Researcher: The binder covers a largely helical surface, with a greasy patch bordered by acidic side chains, on a carrier domain-containing protein from the Terrabacteria group.

The target is: MQKFLETMADIFEVDVEDLDMSVPFRDVEAYDFDSLKGFAIICAFEEEYGKEVSVDTFLECKTLADLYALTGLEG

The starting nanobody is: QVQLVESGGGLVQAGDSLTLSCAASGRTGGIRRMGWFRQHPGKEREFVASIHSTRDWTYYADSVKGRFTISRDDVKNMVYLQMNSLKPEDTAVYYCAALEVVRGGGYLRVTAYWGQGTQVTVSS

Here is the predicted structure of the unmutated complex.
């Protein structure tokens, strides 16, 4: 969990304390989400967790909790 | 420390095909994904396609799916974009991008590198 949050915080350029796992991350103004950040997330998943993230799967993820569920880690 | 050079752009007619190439050089060992973005006049860059550096994990924007194909040559550090059935709406400067992943402090840092861009113009 902590590694995931630190990686997300780095990608969104915010402090870990500012992350909200339950809010749609595309709607958080401070994250300033765009397609490049979407790719950074996909790239991090491929490297850190060994998971291929399909277009459809990524688009279905609304919150950071949804993304964390893709890691296959429980908690 | 990574240099990207695009080539293959030009002026073509609607319905034509064109292949873009991107050569990566420098310290390329940390690159985990390469791809293409494009910038229409007066707009922000938008995603087109990407491919993982060693796996056949590809991603396409809906607007190009079925018409464009991304591929790579691992030996040459080259990425290609085959563009078929080109439309005037595909007119843009196409940029090669690479995502480098570096592990630091127990988490991953992802850095983007960009080429200078190559113009693709599709006339009606």

How do they meet?

Modeller: The complexes are computer models, and every binding outcome is a prediction drawn from them, with nothing measured. Numbering runs sequentially along each chain, without an antibody scheme. The target's Leu36, Phe39, Ala40, Ile42 and Cys43 lie against the nanobody's framework and its loops CDR2 and CDR3. Around them, the target's Asp10, Glu46, Glu47 and Glu48 form salt bridges with arginines from CDR1 and CDR3.

Researcher: The first step swaps three binder residues: Tyr59→Ile + Gly106→Leu + Tyr107→Trp. What happens?

Modeller: Predicted binding is about unchanged. In CDR2, Ile59 keeps tyrosine's contact with the target's Ile42 and Val55 but misses Phe39. In CDR3, Leu106 only grazes the target's Lys3, while Trp107 keeps Glu6 and gives up Asp10. The starting design remains the running best.

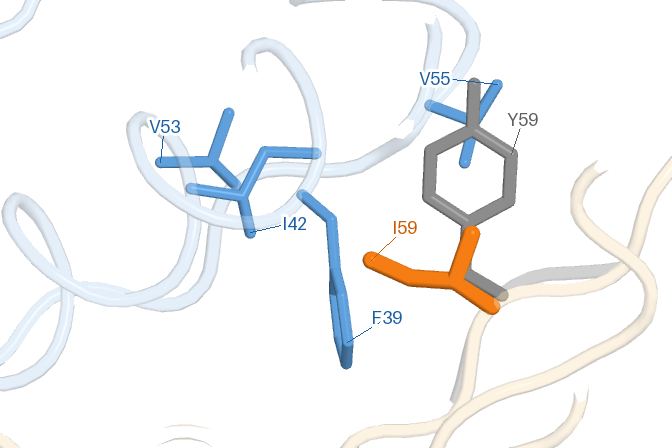
Tyr59→Ile near the target's Phe39, Ile42 and Val55, with the old side chain gray, the new one orange and target residues blue. The close-ups each come from a single predicted structure, whose polar contacts are dashed; a bond that most other predictions lack is treated as absent in the text.

Researcher: What about Tyr107→Leu alone?

Modeller: It ranks about the same and is not kept. Leucine still rests against the target's Glu6 but loses Asp10, so tyrosine's ring and hydroxyl appear dispensable here.

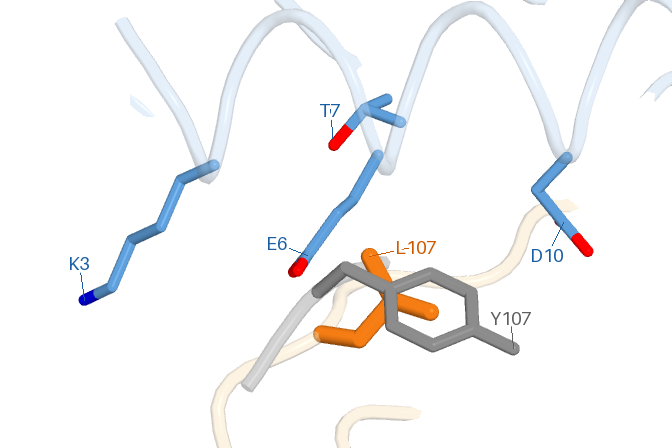
Tyr107→Leu beside the target's Lys3, Glu6, Thr7 and Asp10.

Researcher: And Tyr107→Arg?

Modeller: The modelled interaction holds level, so tyrosine stays. Arginine trades contact with the target's Glu6 for a salt bridge to Asp10. An exposed ion pair competes with water, which may explain why it adds so little.

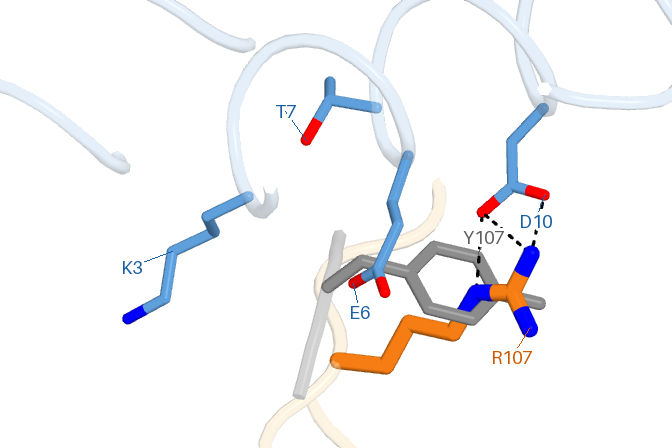
Tyr107→Arg with the target's Glu6 and Asp10.

Researcher: How does Ser50→Val + Trp57→Tyr + Leu99→Val fare?

Modeller: It is level by the score, and the start is retained. In CDR2, Val50 meets the target's Phe39 as serine does, but Tyr57 only brushes Glu52, losing tryptophan's hydrogen bond there and its packing against Glu46 and Lys51. In CDR3, Val99 adds the target's Leu36 and Ala40 to Phe39 and Cys43. Gains and losses may cancel.

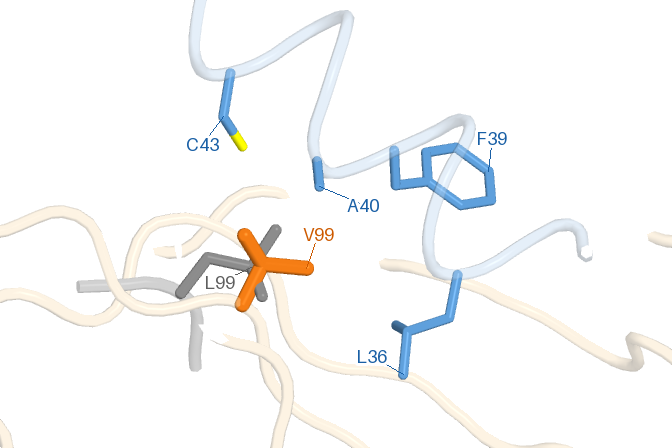
Leu99→Val among the target's Leu36, Phe39, Ala40 and Cys43.

Researcher: What does His52→Tyr + Leu99→Val + Gly106→Asp do?

Modeller: It ranks worse and is dropped. The model cannot place this binder reliably, so there are no new contacts to interpret. Previously, His52 in CDR2 lies against the target's Glu46, Leu99 covers Phe39 and Cys43, and Gly106 skims Lys3 and Glu6. Aspartate near Glu6 could be repelled, but no swap can be singled out.

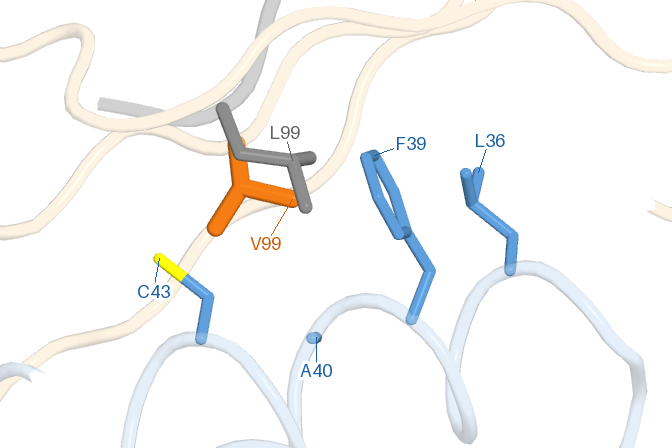
Leu99→Val with the target's Phe39, Ala40 and Cys43.

Researcher: And Arg103→Trp + Gly105→Ser, both in CDR3?

Modeller: No real change in affinity is expected, and neither is kept. Arginine's salt bridge to the target's Glu48 disappears, as does glycine's faint touch on Glu6, and neither replacement finds a lasting partner. That bridge seems to matter little in this design.

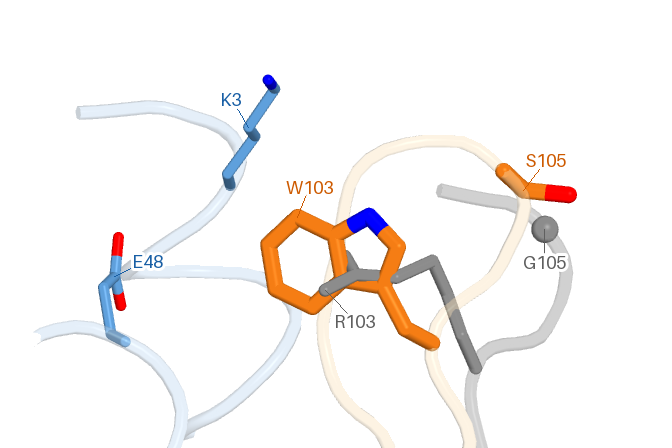
Arg103→Trp + Gly105→Ser with the target's Lys3 and Glu48.

Researcher: What comes of Arg33→Lys + Tyr59→Met + Leu99→Val?

Modeller: Predicted binding is improved, making this the running best. In CDR1, Lys33 preserves the salt bridge to the target's Glu46 and also lies along Phe39 and Cys43, as suits a hydrocarbon stem with a charged tip. Val99 adds Ala40 to leucine's contacts. Met59 leaves Phe39, Ile42 and Val55 for Ser54. Elsewhere, the binder's His52 gains a hydrogen bond to Glu47, and its Phe47 shifts from Phe39 to Val55. The central patch may be better fitted, though the credit belongs to the set.

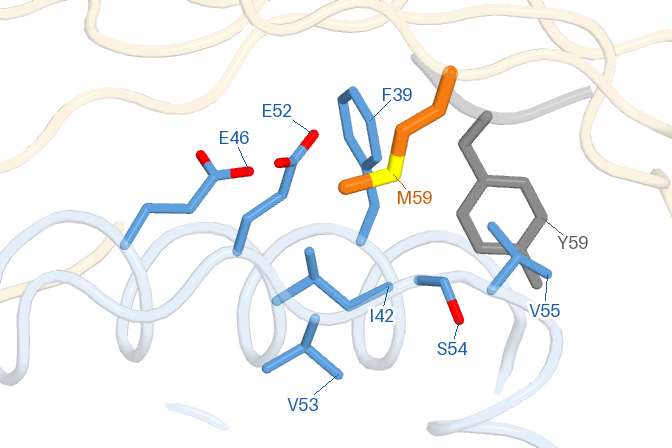
Tyr59→Met near the target's Phe39, Ile42, Ser54 and Val55.

Researcher: From there, what about His52→Tyr + Leu108→Tyr?

Modeller: It ranks alongside the running best, which stands. Tyr52 reproduces histidine's contact with the target's Glu46 and hydrogen bond to Glu47. In CDR3, Tyr108 retains Glu48 but loses leucine's Ala44 and Glu47. The binder's Arg103 gains a salt bridge to Glu47, perhaps compensating.

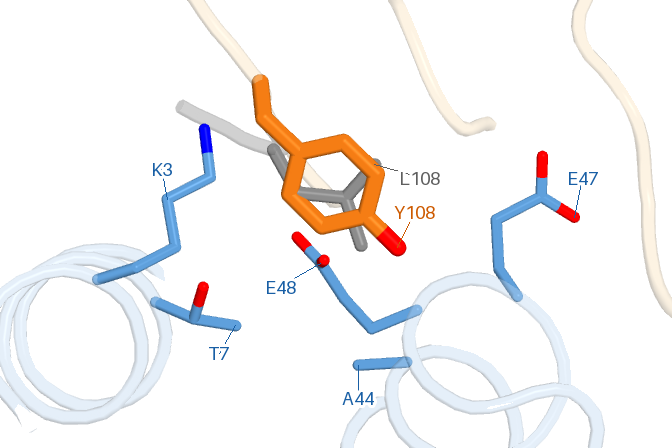
Leu108→Tyr beside the target's Ala44, Glu47 and Glu48.

Researcher: How about Ser50→Gly + Arg103→Lys + Ala112→Trp?

Modeller: The modelled interaction gets much weaker, so all are discarded. Gly50 nearly loses serine's contact with the target's Phe39, while Lys103 maintains the bridge to Glu48. In CDR3, Trp112 reaches beyond alanine's partner Leu36 to Phe39. The binder's His52 loses its hydrogen bond to Glu47, and Met59 leaves Ser54. A bulky ring on one side and a gap on the other may tilt the binder.

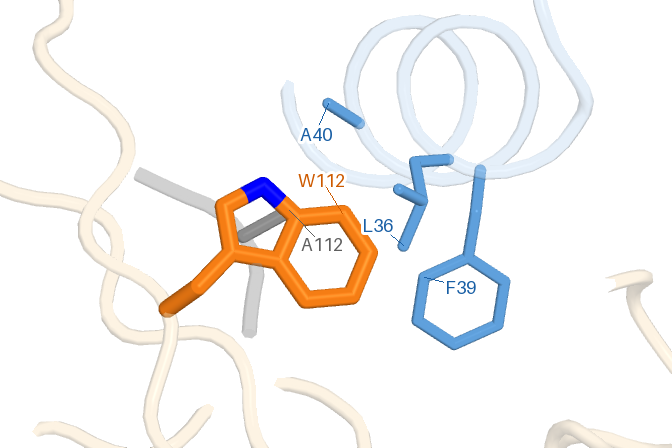
Ala112→Trp with the target's Leu36, Phe39 and Ala40.

Researcher: And Val99→Phe + Gly106→Thr + Leu108→Arg?

Modeller: This is far inferior by the score and is not kept. No dependable arrangement emerges. Val99 had been nestled among the target's Phe39, Ala40 and Cys43, Leu108 against Ala44, Glu47 and Glu48, and Gly106 just within reach of Lys3. Phenylalanine may crowd the centre, or arginine may fit poorly over Ala44, but both are conjecture.

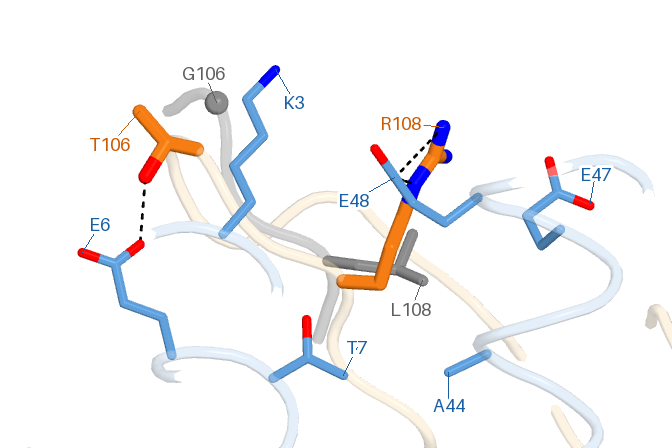
Leu108→Arg + Gly106→Thr near the target's Lys3, Glu6, Ala44, Glu47 and Glu48.

Researcher: What does His52→Asn do alone?

Modeller: It is expected to enhance affinity and joins the running best. Histidine hydrogen-bonds to the target's Glu47 and merely leans on Glu46, whereas asparagine bonds to both. The binder's Arg55 also gains a hydrogen bond to the backbone of Glu46, although Val101 loses contact with Glu47. The gain belongs to this one swap, probably because a compact amide fits the acidic pair better than a ring.

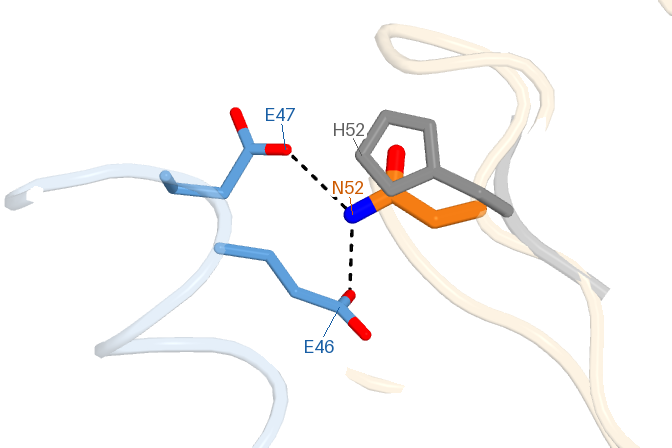
His52→Asn beside the target's Glu46 and Glu47.

Researcher: What about Lys33→Arg + Asn52→His + Val110→Thr?

Modeller: Predicted binding is greatly reduced, and the running best stands. Arg33 matches lysine's contacts, but His52 loses asparagine's hydrogen bonds to the target's Glu46 and Glu47. In CDR3, Thr110 keeps valine's backbone hydrogen bond to Asp10 while losing Ile11 and Ala40. Threonine replaces a methyl with a hydroxyl, a poor match for those nonpolar neighbours. That may add to the cost of undoing the previous step.

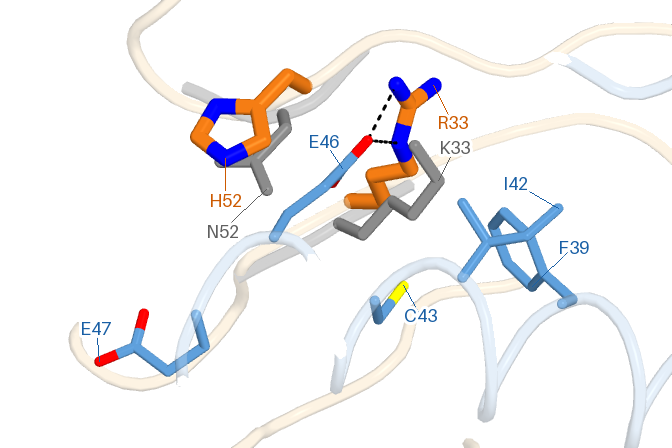
Lys33→Arg + Asn52→His with the target's Phe39, Cys43, Glu46 and Glu47.

Researcher: How does Tyr107→Arg behave in this background?

Modeller: Predicted binding is essentially unchanged, so tyrosine remains. It only skirts the target's Glu6 here, and arginine is similarly loose beside Glu6 and Asp10. The position looks peripheral.

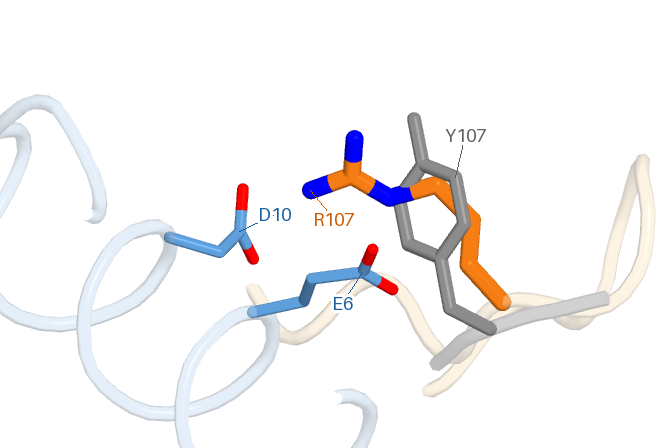
Tyr107→Arg near the target's Glu6 and Asp10.

Researcher: And Gly30→Asn + Leu108→Ile?

Modeller: The pair is superior by the score and enters the running best. Position 30, in CDR1, has no persistent target contact before or after. Leu108 lies against the target's Glu47 and Glu48 at this stage, while Ile108 sits among Thr7, Ala44 and Glu48, and the binder's Val101 regains Glu47. Isoleucine's earlier branching may fill that space better, but an effect of Asn30 on loop shape cannot be excluded.

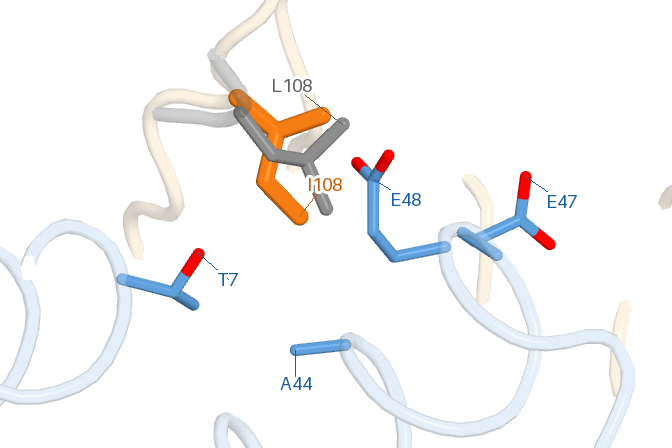
Leu108→Ile among the target's Thr7, Ala44, Glu47 and Glu48.

Researcher: What follows from Lys33→Pro + Arg103→Gln?

Modeller: It ranks far worse and is set aside. Proline still touches the target's Phe39 and Cys43 but cannot form the salt bridge to Glu46. Gln103 loses arginine's bridges to Glu47 and Glu48 and its hydrogen bond to the backbone of Glu47. The binder's Asn52 and Thr54 also release Glu47. Removing both positive charges probably unravels this polar network, and proline may distort CDR1 too.

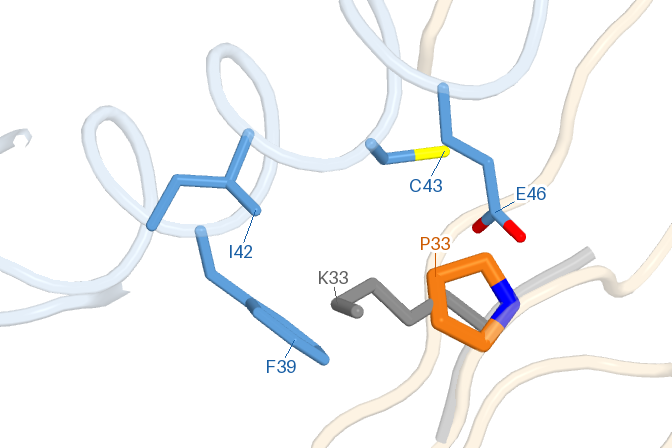
Lys33→Pro with the target's Phe39, Cys43 and Glu46.

Researcher: And Asn52→His + Met59→Tyr?

Modeller: This is expected to reduce affinity sharply, so neither is kept. His52 keeps the hydrogen bond to the target's Glu47 but loses the one to Glu46, and the binder's Thr54 lets go of Glu47. Tyr59 keeps Ser54 and gains a hydrogen bond to Glu52, but gives up methionine's contact with Ile42. The result agrees with the preference for Asn52, leaving tyrosine's share uncertain.

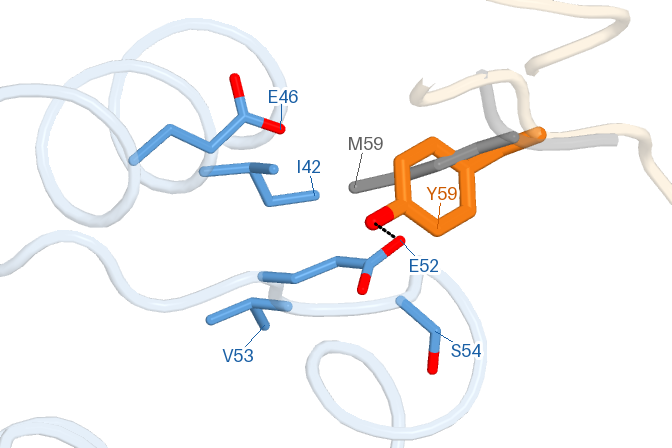
Met59→Tyr near the target's Ile42, Glu52 and Ser54.

Researcher: What about Gly35→Arg + Ile108→Arg + Val110→Phe?

Modeller: The modelled interaction gets far weaker, and the set is rejected. The binder has no trustworthy placement. In the running best, Gly35 of CDR1 just reaches the target's Phe39, Ile108 sits against Thr7, Ala44 and Glu48, and Val110 meets Ile11 and Ala40. Each replacement is larger, so crowding is plausible, though unconfirmed.

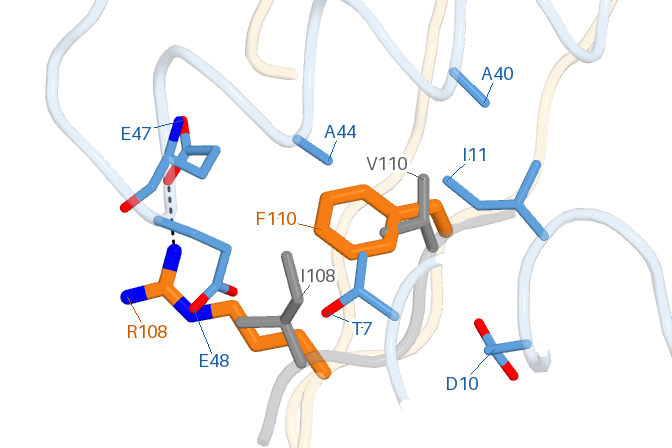
Val110→Phe + Ile108→Arg near the target's Thr7, Ile11, Ala40, Ala44 and Glu48.

Researcher: Which design is best overall?

Modeller: The one carrying Gly30→Asn + Arg33→Lys + His52→Asn + Tyr59→Met + Leu99→Val + Leu108→Ile. It ranks far better than the start, and its predicted interface is moderately confident.

Its sequence is: QVQLVESGGGLVQAGDSLTLSCAASGRTGNIRKMGWFRQHPGKEREFVASINSTRDWTMYADSVKGRFTISRDDVKNMVYLQMNSLKPEDTAVYYCAAVEVVRGGGYIRVTAYWGQGTQVTVSS

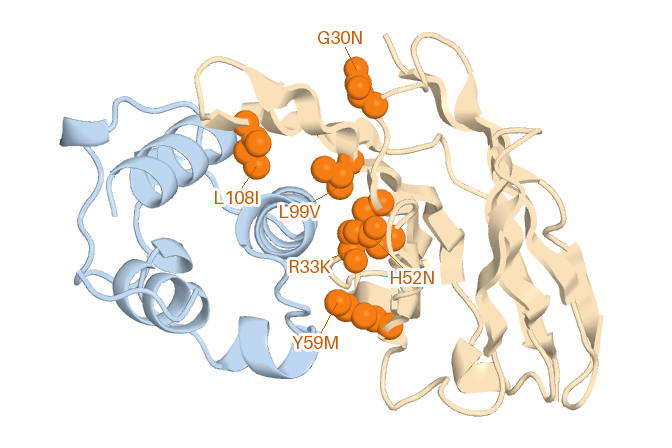
The final complex, with the target pale blue, the binder pale orange and side chains that differ from the start as orange spheres.

Researcher: So what does this target want from a binder?

Modeller: The predictions favor compact nonpolar side chains over its helical patch. The binder's Val99 covers the target's Phe39, Ala40 and Cys43, Val110 covers Ile11 and Ala40, and Ile108 fits by Thr7 and Ala44. Around them, the binder's Met59 meets Ile42, and Ala112 and Trp114 meet Leu36.

Along the target's Glu46, Glu47 and Glu48, they favor hydrogen-bond donors and positive charge: the binder's Asn52, supported by Arg32, Lys33, Thr54, Arg55 and Arg103. Asn52 has the clearest evidence, since it improves the prediction on its own. Position 107 accepts varied side chains without benefit.

The predictions disfavor combinations that put large rings at the binder's positions 99, 110 or 112, arginine at 35 or 108, or threonine at 110, or that remove the charges at 33 and 103 together. Those warnings come from grouped swaps, so the blame on any one residue is an inference.